Side-chain swaps in an antibody Fv against a RelE/ParE family toxin

The target was a type II toxin-antitoxin system RelE/ParE family toxin from Selenomonas, or possibly one domain of it: MDIVYKNKNVESVCVDYRVAKRRYNSKIAEKLFAALELIRNAESIKDVALYPPFHFHALKGDWNGFFAIDLGRRLGYRLIVRPKRGGNYVTAAEVFSASAVEIIVIQIEEVSNHYE

The starting heavy and light chains, each numbered sequentially, were: VH: EVQLVESGGGVVQPGRSLRLSCAASEFTFSNYHMHWVRQAPGKGLEWVALILKIFGIKYYADSVKGRFTISRDNSKNTLYLQMNSLRAEDTAVYYCAREINSDSKSADGLDVWGQGTTVTVSS VL: EIVMTQSPAFMSATPGDKVNISCKASQDIETALNWYQQKPGEAAIFIIQEANKLYPGISPRFSGSGYGTDFTLTINNIESEDAAYYFCLQAAKSPLTFGGGTKVEIK

This is the structural model for those sequences.
């Protein structure tokens, strides 16, 4: 998939292992970069949604349209993402439907230890 | 004793290629990020490349991007540096180095270095 | 990239002296600063981790200090075996960058 970033701060953490390691720690940085590599090699959001270790799921309430990826259950961190199609954000209905194969861009919103 | 031993250096003409090897022993090689560092004659140290233990993610200095390729073979406990399109300014002693493996964000030092292998690029 | 400026480039010391070597970063690197000792023709030896943590097996005559952009390596009660080049390395951001080095000689 094509990965885009919410802003330069998110980008710096996601493209430079040293920045991620110092921002969080080595375990979280390793899980983050493993997740990003798997996402980069995925053909569409369907692959991401079906990968069991990610525990990929839609967020609720004010976070409708956002999705979470686990970065290690006992580490307490998640990768918050927004899939995109044709420059537009997509709904959970689209992500969990046959249309998922057409969703090839994912925006990274944040690396978070407090969500939901 | 933990050891890193570089090999494959030599004298080559500009535009030619060399492959450096670094044999690791007495530690679990696959658990460590690995680096190449070089030192030109009479100059300071320059970082060249990094390969992570996870998915073999690779980083390069701008001076070598597109010409050098870092790789590892965990089954042989060996780190490699493929150096293509060599230039006179690539003349240096090349060291392989192991990064500390720790859960701490402060654990980022190069704690084991090899003795180095010399690459000379001259007409 | 983060430029590391090291000073002095050269110093001469007498056994028993206290020696200070400065390393300055072009950007805030907090404590992501390591120190190495290198004797001519040899591999570097890791001496100080994370600005101020003495690496195991290194003489307690060595110490480090600093935060942000200004860092110091201190060698107390310097000995003839301490004659070497000393380098700082920042590990806060890629690419990793070394200081230019300080040559320490013992009279």

All structures and effects on binding described here were computed, not measured.

The first trial combined heavy D103Y with light S94R. Heavy Asp103, in CDR-H3, had formed a salt bridge with target Lys27, and light Ser94, in CDR-L3, had hydrogen-bonded to target Asp16. Against the target, this form was predicted to perform far worse than the parent sequence, and it was dropped. No reliable binding pose emerged. Both swaps put a large side chain where a small polar one had been, and either could have caused crowding.

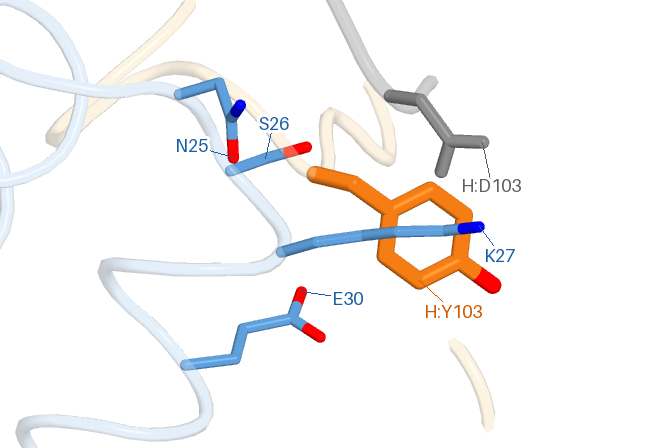
Heavy D103Y, laid onto the parent's pose near target Ser26 and Lys27, with the old side chain gray, the new one orange and target residues blue. Each close-up shows one of several predicted models, with close polar atoms joined by dashes; a bond that most other predictions lack is treated as absent in the text.

Heavy D103E was tried next, lengthening the acid that paired with target Lys27. Introducing it was predicted to leave binding about the same, so the parent sequence stayed. Glu103 rested against Lys27 without a salt bridge, while heavy His33 gained contact with target Glu30 and heavy Lys105 lost contact with target Arg22. The bridge to Lys27 therefore appeared dispensable.

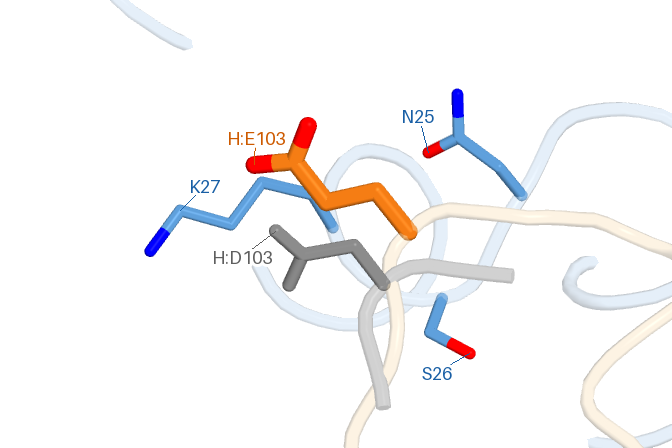
Heavy D103E beside target Asn25, Ser26 and Lys27.

The third trial paired heavy K53R with light S94W. Heavy Lys53, in CDR-H2, had made a salt bridge to target Glu30, and light Ser94 had its hydrogen bonds to target Asp16. With these swaps, the binder was expected to bind far worse, and neither was kept. The complex could not be modelled with confidence. Arginine preserved the charge at heavy 53, so the bulky tryptophan was the likelier suspect, though the pairing left that unproven.

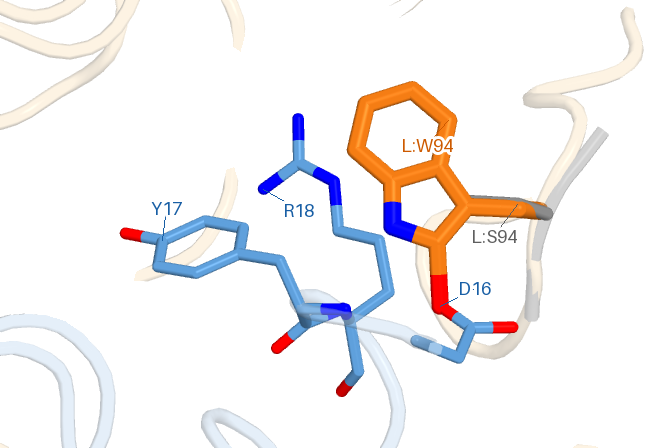
Light S94W near target Asp16, Tyr17 and Arg18.

Heavy K105Y was then made with light K93D. Heavy Lys105 had lain against target Arg22 and Asn25, whereas light Lys93 had only grazed target Asp16, Arg18 and Val19. This form was predicted to perform far worse than the parent sequence and was discarded. With no trustworthy pose, contacts offered no explanation. A rigid ring may have fitted poorly in CDR-H3, or the new acid may have been repelled by Asp16.

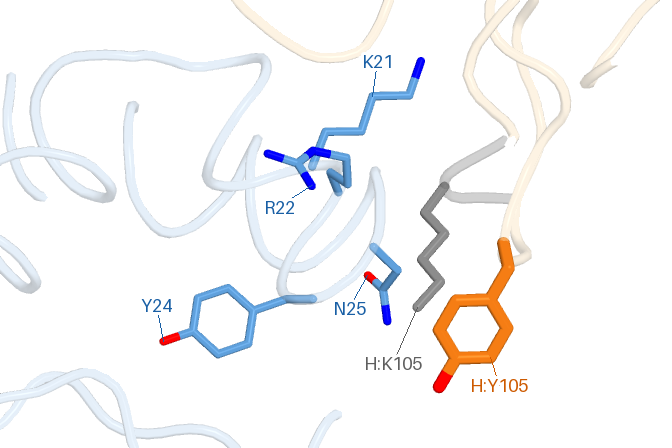
Heavy K105Y near target Lys21, Arg22 and Asn25.

The fifth trial made heavy I54L, at a CDR-H2 residue that leaned on target Glu30. The swap was predicted to raise binding, and the variant became the parent sequence. Leu54 still met Glu30, and heavy Tyr59 gained a hydrogen bond to the backbone of target Val15. Leucine branches farther from the backbone than isoleucine, which may have let the loop settle more comfortably against the target's helical surface.

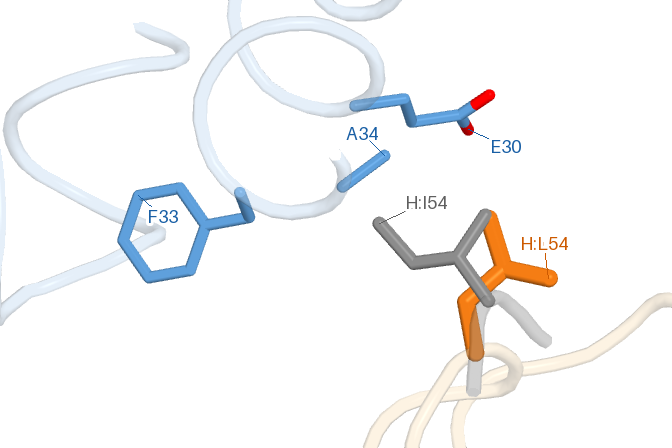
Heavy I54L beside target Glu30, Phe33 and Ala34.

Heavy D103T followed. In the new parent sequence, Asp103 had used its backbone to hydrogen-bond to target Ser26. With threonine there, the binder was expected to bind far worse, and the swap was rejected. Thr103 only brushed target Asn25 and Ser26. Heavy His35 and Asp108 gained polar contacts with target Arg18, but heavy Tyr59 lost its bonds to the backbone of target Val15 and Tyr17. Since glutamate had been tolerated, this position may have needed a negative charge, or a side chain unbranched near the backbone.

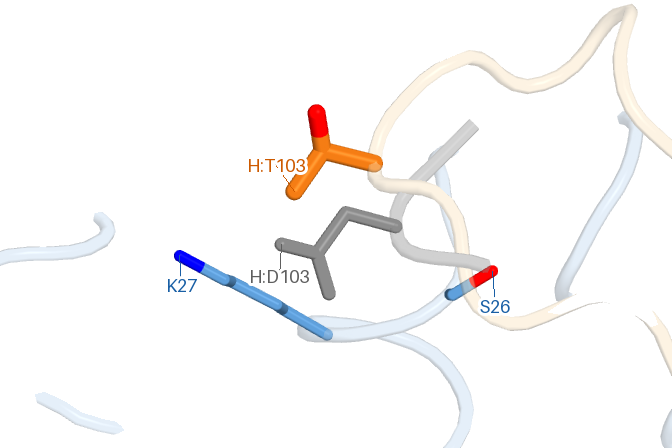
Heavy D103T beside target Ser26 and Lys27.

The seventh trial altered CDR-L1 with light T31K and A32D. Thr31 had skimmed target Arg22, and Ala32 had sat snugly against it. Against the target, this form was computed to perform worse than the parent sequence, which was retained. Lys31 found no lasting partner, and Asp32 made only faint contact with Arg22, with no salt bridge. Among other shifts, heavy Tyr59 lost its bond to target Val15. The acid may have been badly angled for pairing, or the lysine may have repelled the arginine.

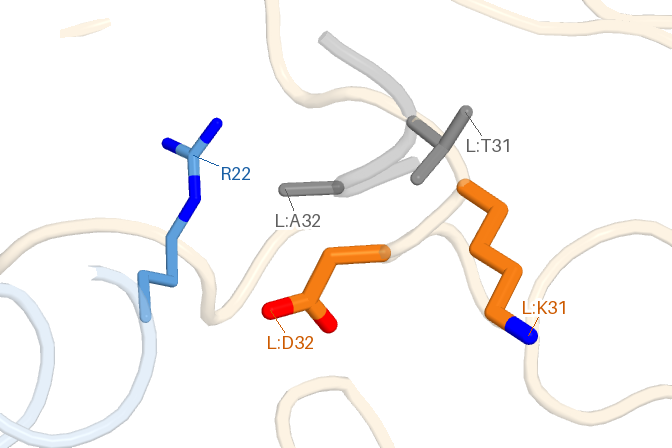
Light T31K and A32D near target Arg22.

Light E50Y, in CDR-L2, replaced a glutamate that had formed a salt bridge with target Arg22. Introducing it was predicted to lower binding sharply, and it was not carried forward. Tyr50 made no steady contact, and Arg22 now lay against light Ala92 instead of light Ala32. As the only swap in the trial, it suggested that the acid both offset the arginine's charge and held it in position.

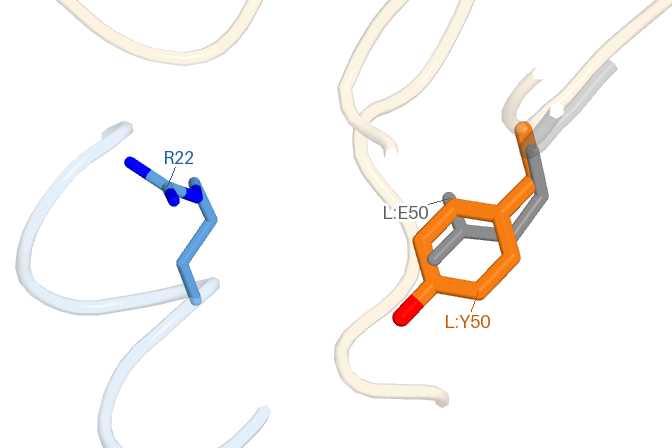
Light E50Y near target Arg22.

The ninth trial combined heavy L52I and F55L in CDR-H2. Leu52 had rested on target Tyr17, and Phe55 on target Ala34 and Glu37. With both made, the binder was expected to bind far worse, so the parent sequence stood. Ile52 still reached Tyr17, but Leu55 kept only Ala34, and heavy Tyr59 lost its bonds to the target backbone. Isoleucine's branching near the backbone may have shifted the loop, although the effects of the two swaps could not be separated here.

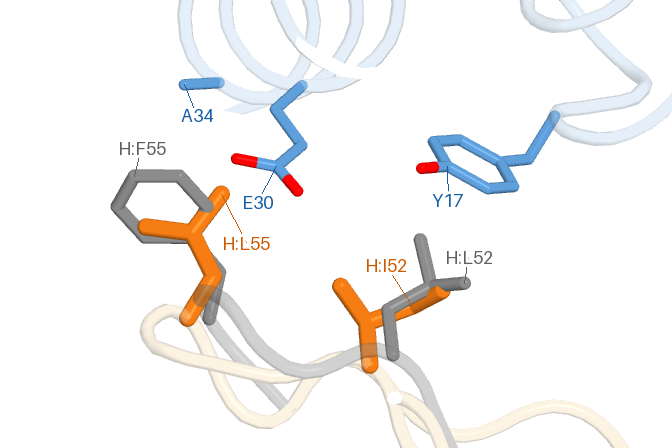
Heavy L52I and F55L near target Tyr17, Glu30 and Ala34, with the old binder laid onto the new pose.

Heavy S106T was next paired with light K93R. Heavy Ser106 had been in slight contact with target Arg22, as had light Lys93 with target Asp16, Arg18 and Val19. This form was predicted to perform better than the parent sequence and replaced it. Arg93 remained at the fringe, while heavy Thr106 and Ser104 gained backbone hydrogen bonds to target Lys21. Heavy His33 and Tyr59 gave up some contact with target Tyr17. Threonine may have steadied CDR-H3, but neither swap was tested alone.

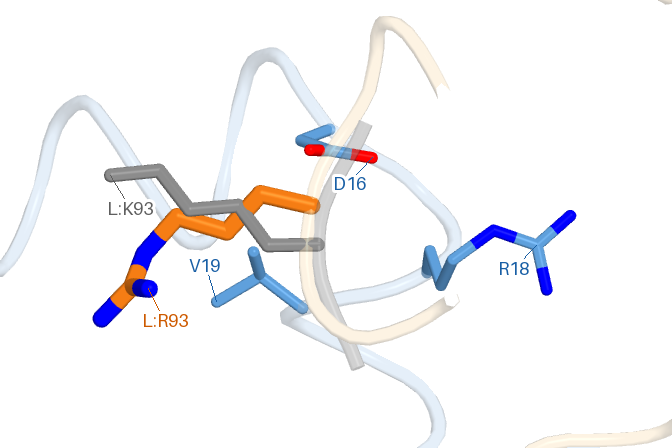
Light K93R near target Asp16, Arg18 and Val19.

The eleventh trial made heavy K53R and light E30K. Both old residues had been in salt bridges, heavy Lys53 with target Glu30 and light Glu30 with target Arg22. Introducing the pair was predicted to lower binding greatly, and both were dropped. Arg53 kept its bridge, but light Lys30 had no stable partner, and heavy Ser104 and Lys105 lost backbone hydrogen bonds to target Lys21 and Arg22. A positive charge placed near Arg22 was the more plausible cause.

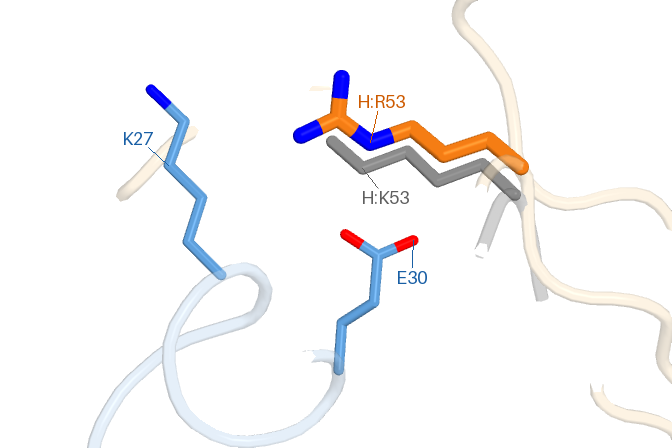
Heavy K53R beside target Lys27 and Glu30, with the old binder laid onto the new pose.

Light P95I changed a CDR-L3 proline that had no steady contact with the target. With this swap, the binder was expected to bind better, and it joined the parent sequence. Ile95 made no steady contact either, but neighbouring light Ser94 gained a hydrogen bond to the backbone of target Arg18. Heavy Ser104 and Thr106 lost their bonds to target Lys21, and light Glu30 its bridge to target Arg22, so contacts alone did not explain the gain. Removing the proline may have freed the loop to position Ser94 better.

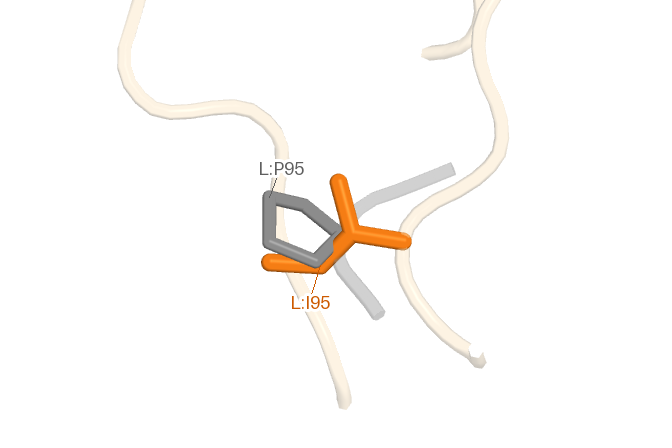
Light P95I, with no target residue close enough to be drawn.

The thirteenth trial made light S94R alone. Ser94 was by then hydrogen-bonded to both target Asp16 and the backbone of target Arg18. Against the target, this form was predicted to perform far worse than the parent sequence and was rejected. As in the earlier trials that enlarged this residue, no dependable pose was found. Although arginine could in principle pair with Asp16, the site apparently needed a short side chain able to hydrogen-bond at close range.

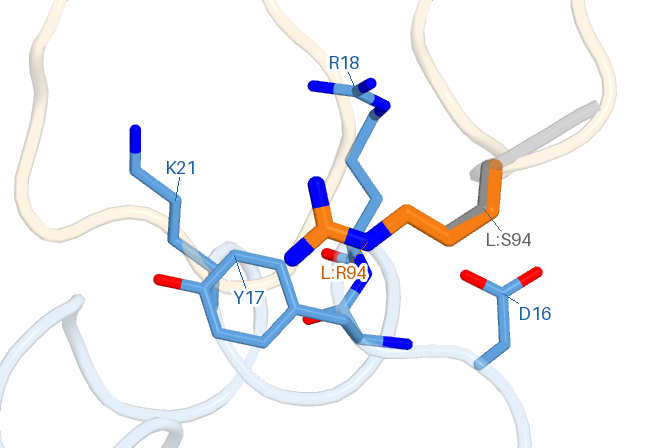
Light S94R, laid onto the parent's pose near target Asp16, Tyr17 and Arg18.

Heavy K53Y was then combined with heavy Y59F. Lys53 had bridged to target Glu30, while Tyr59 had touched target Asp16 and hydrogen-bonded to the backbone of target Val15 and Tyr17. Introducing these swaps was predicted to lower binding, and the parent sequence was kept. Tyr53 lay against Glu30, and Phe59 against Tyr17, without the former polar bonds. Ring contacts seemed a poor exchange for the charge and the hydroxyl, though the share of each was unknown.

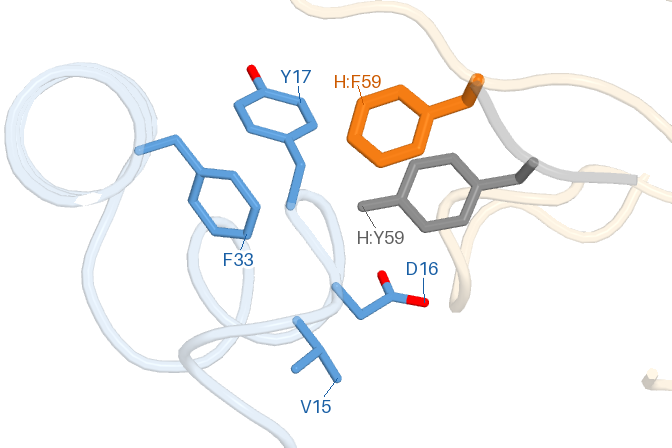
Heavy Y59F beside target Val15, Asp16 and Tyr17.

The fifteenth trial made light A92Y, at a CDR-L3 alanine that had lightly brushed target Arg18, Val19 and Arg22. With tyrosine there, the binder was expected to bind worse, and the swap was set aside. Tyr92 lay against Arg22, but light Ala32 lost its contact with that residue. The ring may simply have drawn the arginine out of a position that already suited it.

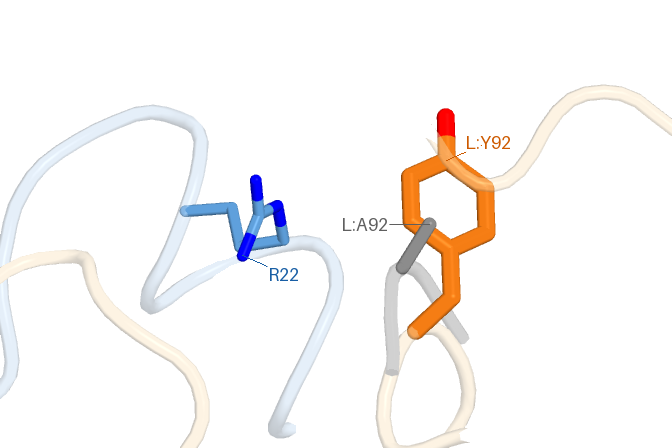
Light A92Y beside target Arg22.

Heavy F55L returned, this time with light L96M. Heavy Phe55 had covered target Phe33, Ala34 and Glu37, and light Leu96 had pressed against target Arg18. This form was predicted to perform better than the parent sequence and took its place. Leu55 kept Phe33 and Ala34, while Met96 only grazed Arg18. Contacts thinned, so they did not account for the gain, and neither swap could be credited alone. Leucine was evidently acceptable at heavy 55, which cast suspicion on L52I in the ninth trial, although the parent had since changed.

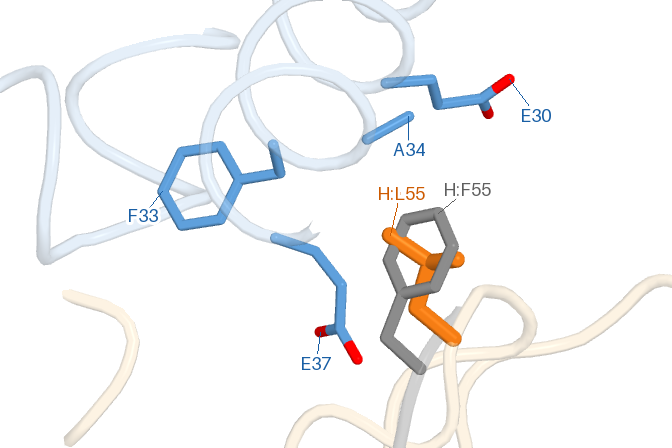
Heavy F55L beside target Phe33, Ala34 and Glu37.

The seventeenth trial paired heavy L52E with heavy K105Y. Leu52 had rested on target Tyr17, and Lys105 on target Lys21 and Arg22. Introducing them was predicted to lower binding steeply, and neither was retained. Glu52 made no lasting contact, and Tyr105 kept only Arg22. Heavy Tyr59 stopped lying against Tyr17, and heavy Ala107 lost its backbone hydrogen bond to Lys21. A charge probably suited the aromatic face of Tyr17 poorly, but Tyr105, present in an earlier large loss, may also have contributed.

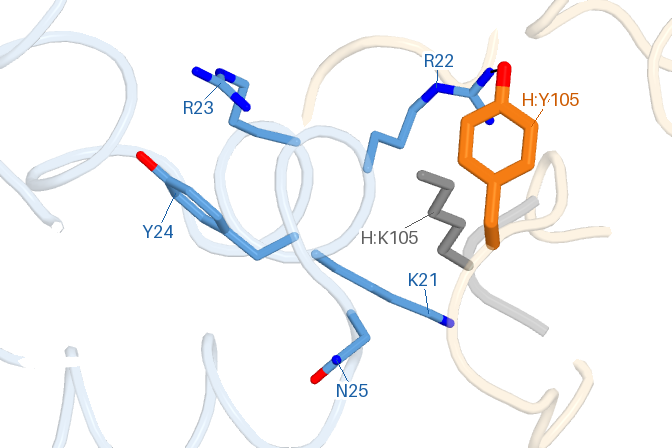
Heavy K105Y near target Lys21, Arg22 and Asn25.

The best design came from the sixteenth trial and carried heavy I54L, F55L and S106T with light K93R, P95I and L96M. It had a confidently modelled interface and was predicted to bind far better than the starting design.

Its sequences were: VH: EVQLVESGGGVVQPGRSLRLSCAASEFTFSNYHMHWVRQAPGKGLEWVALILKLLGIKYYADSVKGRFTISRDNSKNTLYLQMNSLRAEDTAVYYCAREINSDSKTADGLDVWGQGTTVTVSS VL: EIVMTQSPAFMSATPGDKVNISCKASQDIETALNWYQQKPGEAAIFIIQEANKLYPGISPRFSGSGYGTDFTLTINNIESEDAAYYFCLQAARSIMTFGGGTKVEIK

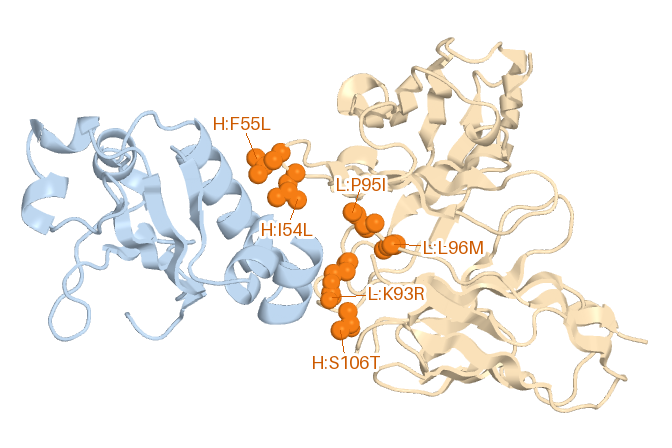
The whole final complex, with the target pale blue, the binder pale orange and the side chains that differ from the start shown as orange spheres.

Taken together, the predictions favored a binder that met the target's basic helical patch with well-placed acids. Heavy Glu99 paired with target Arg18, heavy Asp108 with target Arg18, Lys21 and Arg22, and light Glu50 with target Arg22. Of these acids only Glu50 was tested, and replacing it was costly. Small alanines at light 32 and 92 suited the surroundings of Arg22, whereas variants that added lysine or tyrosine nearby fared worse.

Around target Val15 to Arg18, the predictions favored precise hydrogen bonding from a small serine at light 94 and a tyrosine at heavy 59. Along target Tyr17, Phe33 and Ala34, they favored a nonpolar CDR-H2 surface of leucines at heavy 52, 54 and 55 and isoleucine at heavy 57, with lysine at heavy 53 to meet target Glu30. In CDR-H3, they favored an acid at heavy 103 and keeping the flexible lysine at heavy 105, though the evidence for that lysine came only from paired swaps.

The changes to avoid were bulk at light 94, threonine at heavy 103 and, less certainly, departures from leucine at heavy 52 or the trading of polar bonds for aromatic contact. The predicted gains came from modest swaps beside the main contacts, including the removal of the proline at light 95.